The target was the P-II family nitrogen regulator from Aerococcus.

Target sequence: MMQEMIITIVDHKYGRDVIKTAREAGAVGATVVKGRGAGYKDYEAAFDVTIEEEKDIVLMVVDSEKVSAISQAIVEKMNLRSPNSGITFSLPVNNTTGLLREIE

Starting minibinder sequence: DTRERVAFTAPFYMLGEYVPMTIRAFEKDGQNIAVFKPENGEGAKLRFDSDRDFEIFVDALTNIAEAVRAEQS

All structures and outcomes described here were predicted by computation, and none was measured in an experiment.

In the first step, the binder received G43Q/F48W/L61F, and its predicted engagement of the target waned sharply. On the binder's fourth strand, Phe48 had rested against target Lys34 and Ile57. Tryptophan kept both, reached target Gly35 and hydrogen-bonded to the Lys34 backbone. Phe61, on the binder's helix, settled against target Ile7 and Leu59, while binder Gln43 remained peripheral. Binder Ala10, Glu42 and Asp53 each lost a packing partner, so the added bulk may have disturbed the surrounding fit. The starting design remained the running best.

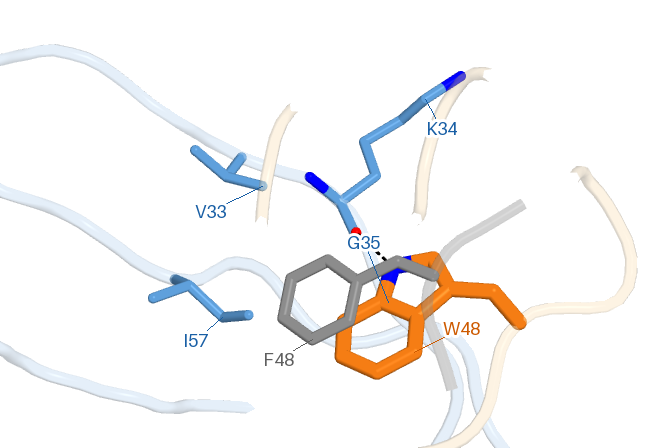
F48W beside target Val33, Lys34, Gly35 and Ile57, with the old side chain in gray, the new one in orange and target residues in blue. The close-ups each come from a single predicted structure, whose polar contacts are dashed; some don't hold up in repeat predictions, and the text doesn't count them.

A44Y/D53F, when placed in the running best, seemed unfavorable to predicted binding. Binder Tyr44 reached target Gly39, Gly86 and Ile87, where alanine had made only glancing contact. On the binder's helix, Phe53 still lay against target Val33 but could not reproduce the aspartate's hydrogen bond to the target Lys34 backbone. The binder also shifted on the target. The lost bond or the shift may have outweighed the new packing, and neither mutation was kept.

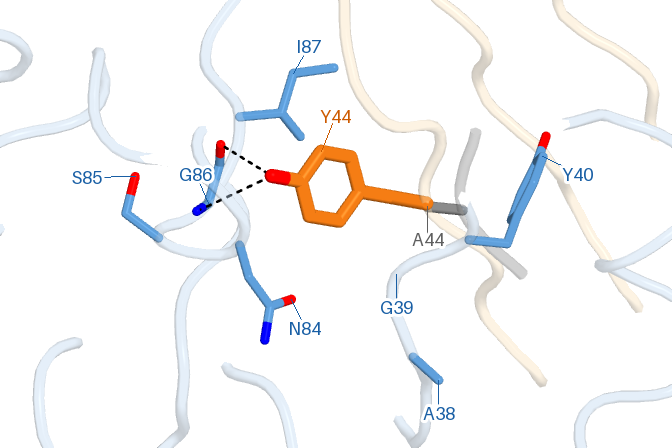
A44Y with target Ala38, Gly39, Tyr40, Gly86 and Ile87.

After Y13F/L46S/A67P, the binder was expected to bind more loosely. Its Leu46 had packed against target Ile9, Lys55 and Ile57, a largely nonpolar surface that a small, polar serine is poorly suited to cover. Binder Pro67, a residue that tends to distort helices, gave up the alanine's close fit against target Pro92, Val93 and Asn94. Binder Phe13 preserved the backbone hydrogen bond with target Ser90 but lost target Val67. Each mutation thus removed packing, and the set was discarded.

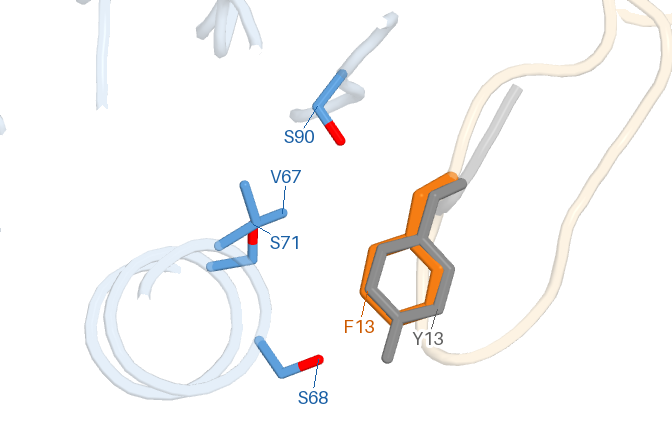
Y13F near target Val67, Ser68, Ser71 and Ser90.

F48E/D49I probably improved binding, according to the prediction. Binder Asp49, in the loop after the fourth strand, had formed a salt bridge with target Arg36. Isoleucine could not maintain it and only brushed target Val33, Lys34 and Gly35, but binder Glu48 took over the bridge, at the cost of the phenylalanine's packing. Elsewhere, binder Phe36 gained target Ile57 and binder Ala44 gained target Ile9. The contributions of the two mutations could not be separated, and both entered the running best.

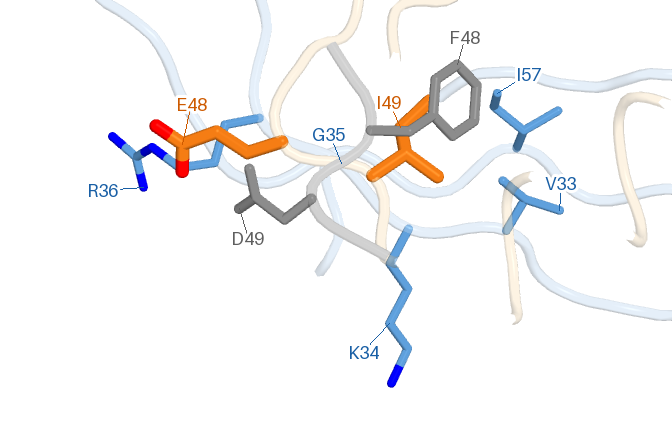
F48E/D49I alongside target Val33, Lys34, Gly35, Arg36 and Ile57.

For F12V/E42R/E48F, the computed expectation was stronger binding. On the binder's first strand, the smaller Val12 retained the contacts with target Phe89 and Leu91. Binder Arg42 hydrogen-bonded to the backbone of target Ser82, whereas glutamate had bonded to that of Asn84. The restored binder Phe48 exchanged the salt bridge for nonpolar packing against target Val33 and Ile57, and binder Ile49 gained a backbone hydrogen bond with target Lys34. Closer strand pairing may have contributed. This variant, equivalent to the start with F12V/E42R/D49I, became the running best.

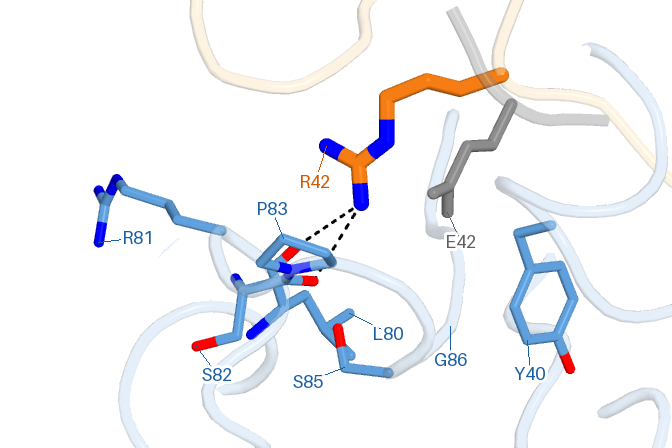
E42R with target Tyr40, Arg81, Ser82 and Pro83.

With V35S/I64V/E66D, the predicted affinity of the running best was roughly retained. Binder Val64 still met target Met5 and Leu91, as isoleucine had, suggesting that a shorter aliphatic side chain sufficed there. Binder Ser35 lost the valine's contact with target Tyr43, and binder Asp66 no longer grazed target Asn94. These contacts appeared dispensable in this combination, but the mutations were not carried forward.

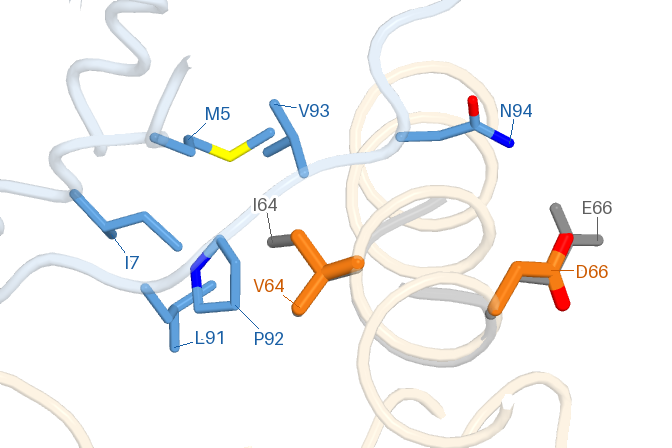
I64V/E66D facing target Met5, Leu91, Val93 and Asn94.

Modelled engagement of the target by the M14V/R47Y/A60G variant fell steeply. Binder Tyr47 kept the backbone pairing with target Arg36 and removed a close approach of two positive charges, but it forfeited the salt bridge to target Glu52. Binder Val14 drew back from target Phe89, and binder Gly60 from target Met5. Glycine also tends to destabilize helices, so several causes were plausible. The running best was unchanged.

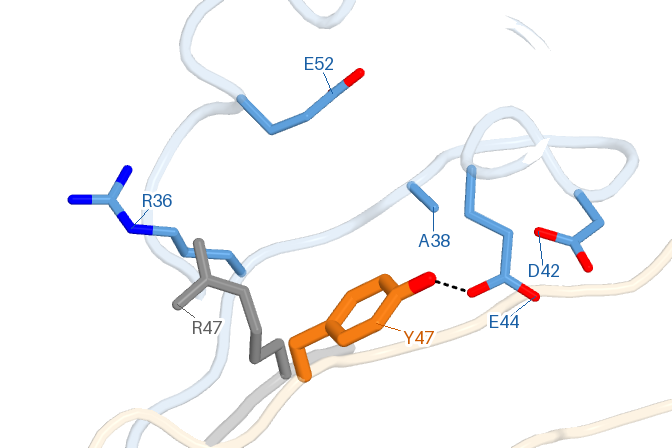
R47Y near target Arg36, Ala38 and Glu52.

V12W/K45F/I64W appeared strongly unfavorable to computed binding. Binder Val12 and Ile64 had both contacted target Leu91. The tryptophans spread further, Trp12 to target Ile7 and Ser90 and Trp64 to target Glu4 and Val61, and the binder moved from its earlier position. Binder Phe45 kept the backbone bond with target Ala38 but lost target Tyr43. Two large rings converging on one patch may have crowded the interface, and the variant was set aside.

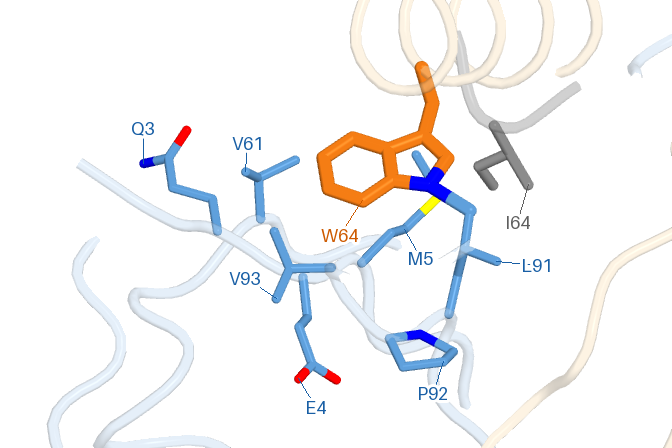
I64W among target Glu4, Met5, Val61 and Leu91.

After R42Y/D53L, the binder was predicted to hold the target more loosely. Its Tyr42 lay against target Tyr40, Lys41 and Pro83 but lacked the arginine's hydrogen bond to target Ser82. Its Leu53 contacted target Val33 and Ile103 but lacked the bond to the target Lys34 backbone. As with D53F, a nonpolar replacement of binder Asp53 accompanied a decline, which hinted that the polar contact mattered. Neither mutation was retained.

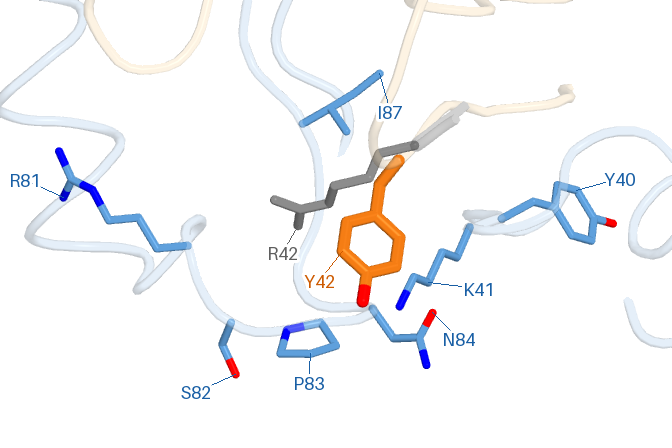
R42Y beside target Tyr40, Lys41, Ser82 and Pro83.

M14V/M21L/G43L probably made little difference to modelled binding. Leu21, on the binder's second strand, took the methionine's place against target Phe89, which binder Val14 again only skimmed. Binder Gly43 had formed a backbone hydrogen bond with target Tyr40, whereas leucine found no lasting partner. The tolerance of M14V here suggested that R47Y or A60G had contributed more to the earlier steep decline. The running best stayed as it was.

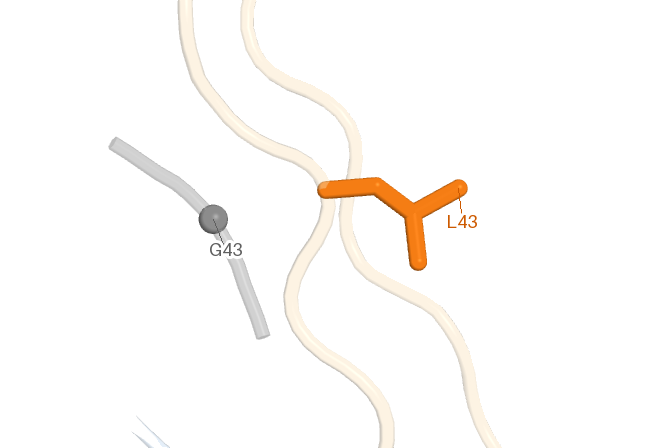
G43L, with the old binder superposed on the new pose and no target residue near enough to be drawn.

The prediction for F36K alone was that it strengthened binding. Phe36, on the binder's third strand, had packed against target Ile9 and Phe89, whereas lysine made no persistent contact with the target. The surroundings rearranged: binder Val35 met target Phe89 as binder Met21 and Ile23 left it, and binder Phe48 moved from target Val33 to Lys34 and Gly35. The gain belonged to this mutation, although the contacts did not clearly explain it. F36K joined the running best.

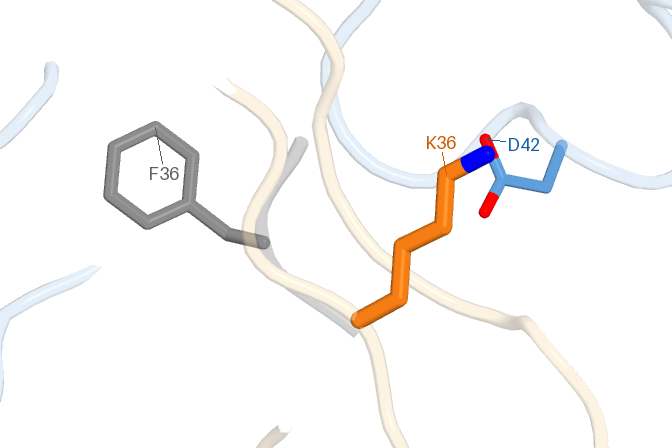
F36K with target Asp42, the old binder superposed on the new pose.

I64A left predicted affinity about level with the running best. The binder's isoleucine had touched target Met5, Leu91 and Val93, of which alanine kept only Leu91. Binder Phe8 and Asn63 gained contacts with target Leu91 and Val93, respectively, perhaps compensating. Like the earlier valine, this result implied that the position did not need to be fully filled. Isoleucine was kept.

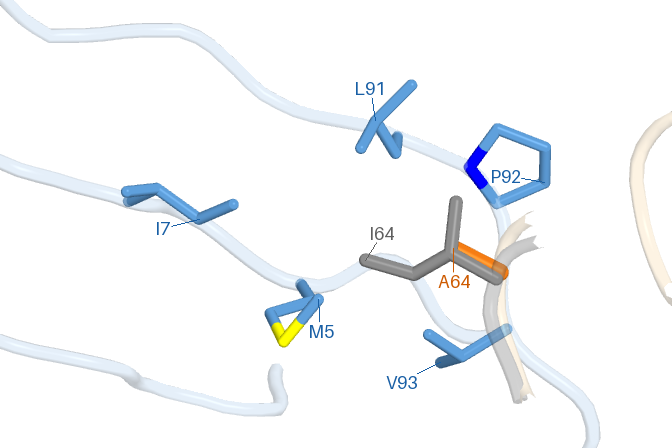
I64A opposite target Met5, Leu91 and Val93.

Predicted engagement of the target by the R42K variant waned. In the running best, binder Arg42 now only grazed target Asp42, and lysine had no stable contact at all. Because both residues are positive, charge alone seemed insufficient. Arginine's longer reach and greater capacity for hydrogen bonding may have mattered, but such sparse contacts could not establish this. Arginine was retained.

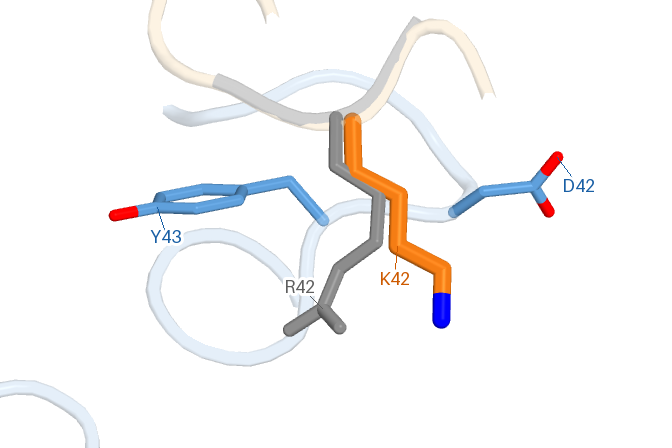
R42K near target Asp42 and Tyr43.

A60Y, when placed in the running best, seemed highly unfavorable to modelled binding. On the binder's helix, Ala60 had sat against target Met5. Tyrosine added packing with target Leu59 and Leu99, along with hydrogen bonds to target Thr31 and the Leu99 backbone. However, binder Ile56 lost target Val33, and binder Phe48 slid from target Lys34 and Gly35 to Val33. The large ring may have prevented the helix from seating well despite its own new contacts, and it was not kept.

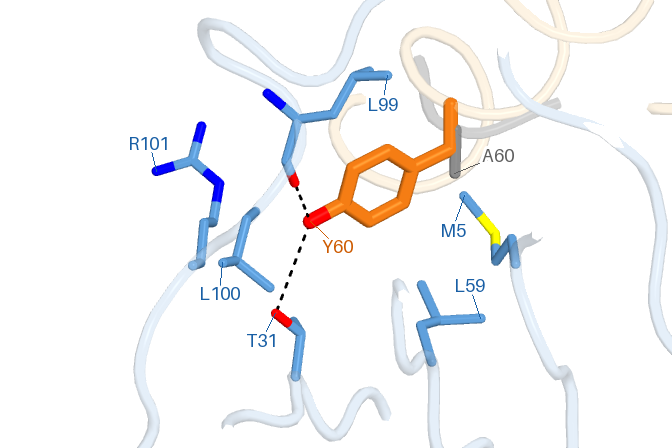
A60Y among target Met5, Thr31, Leu59 and Leu99.

After V12L/G41N/A60F, the binder was expected to bind far more loosely. Its Leu12 kept the contacts with target Phe89 and Leu91, and its residue 41 had no regular partner before or after. Binder Phe60 met target Met5 and Thr96, while binder Phe48 and Ile56 lost the same contacts as with A60Y. This repetition pointed to bulk at position 60 as the likeliest cause, without excluding the other mutations. The variant was discarded.

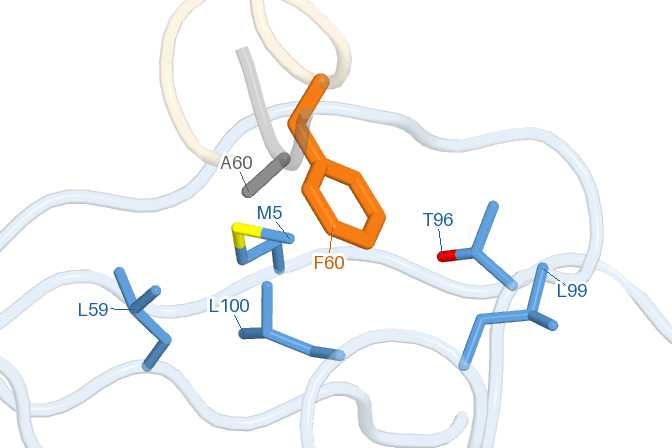
A60F with target Met5, Leu59, Thr96 and Leu99.

M14S/F48D/A70Y was predicted to impair binding severely, and the variant could not be placed reliably on the target. Beforehand, binder Met14 had contacted target Phe89, binder Phe48 had covered target Lys34, Gly35 and Ile57, and binder Ala70 had lightly touched target Asn94. Removing two nonpolar side chains together may have been too costly. An acidic residue at position 48 had earlier been part of an improvement, however, so the charge alone could not be blamed. These mutations were not kept.

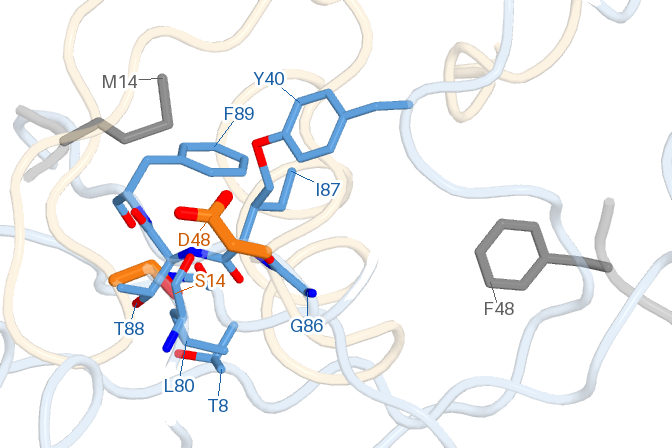
F48D and M14S, with the variant superposed on the earlier design's pose, shown with target Ile7, Tyr40, Ile87, Thr88 and Phe89.

The best design overall carried F12V/F36K/E42R/D49I and was predicted to bind far better than the start, with a confidently modelled interface.

Final sequence: DTRERVAFTAPVYMLGEYVPMTIRAFEKDGQNIAVKKPENGRGAKLRFISDRDFEIFVDALTNIAEAVRAEQS

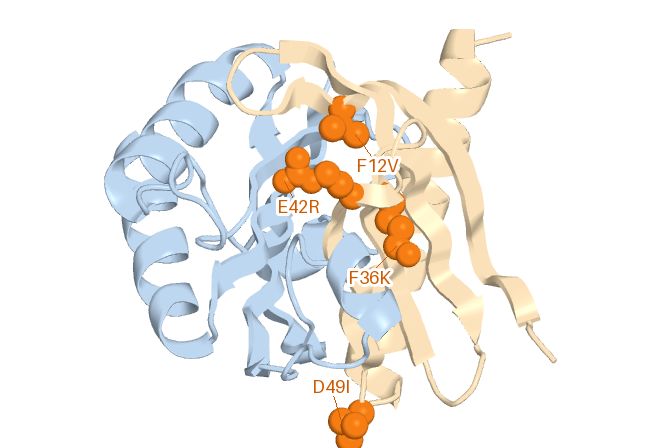
The whole final complex, with the target in pale blue, the binder in pale orange and the side chains that differ from the start as orange spheres.

Taken together, the predictions favored a binder that paired with the target's backbone at two sites and covered the adjoining nonpolar surface without crowding it. Binder Tyr13 paired with target Ser90, flanked by nonpolar binder Val12, Met14 and Val35 around target Phe89. Binder Arg47 paired with target Arg36 and supplied a positive charge for target Glu52, while hydrophobic binder Leu46 and Phe48 covered target Ile57. Along the binder's helix, the favored arrangement was a polar Asp53 at the target Lys34 backbone, an aromatic Phe57 over target Ile7, Ile57 and Leu59, and small alanines at positions 60 and 67. Binder position 64 accepted isoleucine, valine or alanine. Single mutations also favored lysine over phenylalanine at binder position 36 and arginine over lysine at 42, for reasons that remained unclear.

The clearest thing to avoid was a large aromatic residue at binder position 60. With less certainty, because they arrived alongside other mutations, the predictions also disfavored tryptophan at binder positions 12, 48 and 64, serine at 46, tyrosine at 47, nonpolar residues at 53, glycine at 60 and proline at 67. Larger side chains often gained contacts while predicted binding declined, suggesting that this target rewarded a well-seated binder more than added bulk.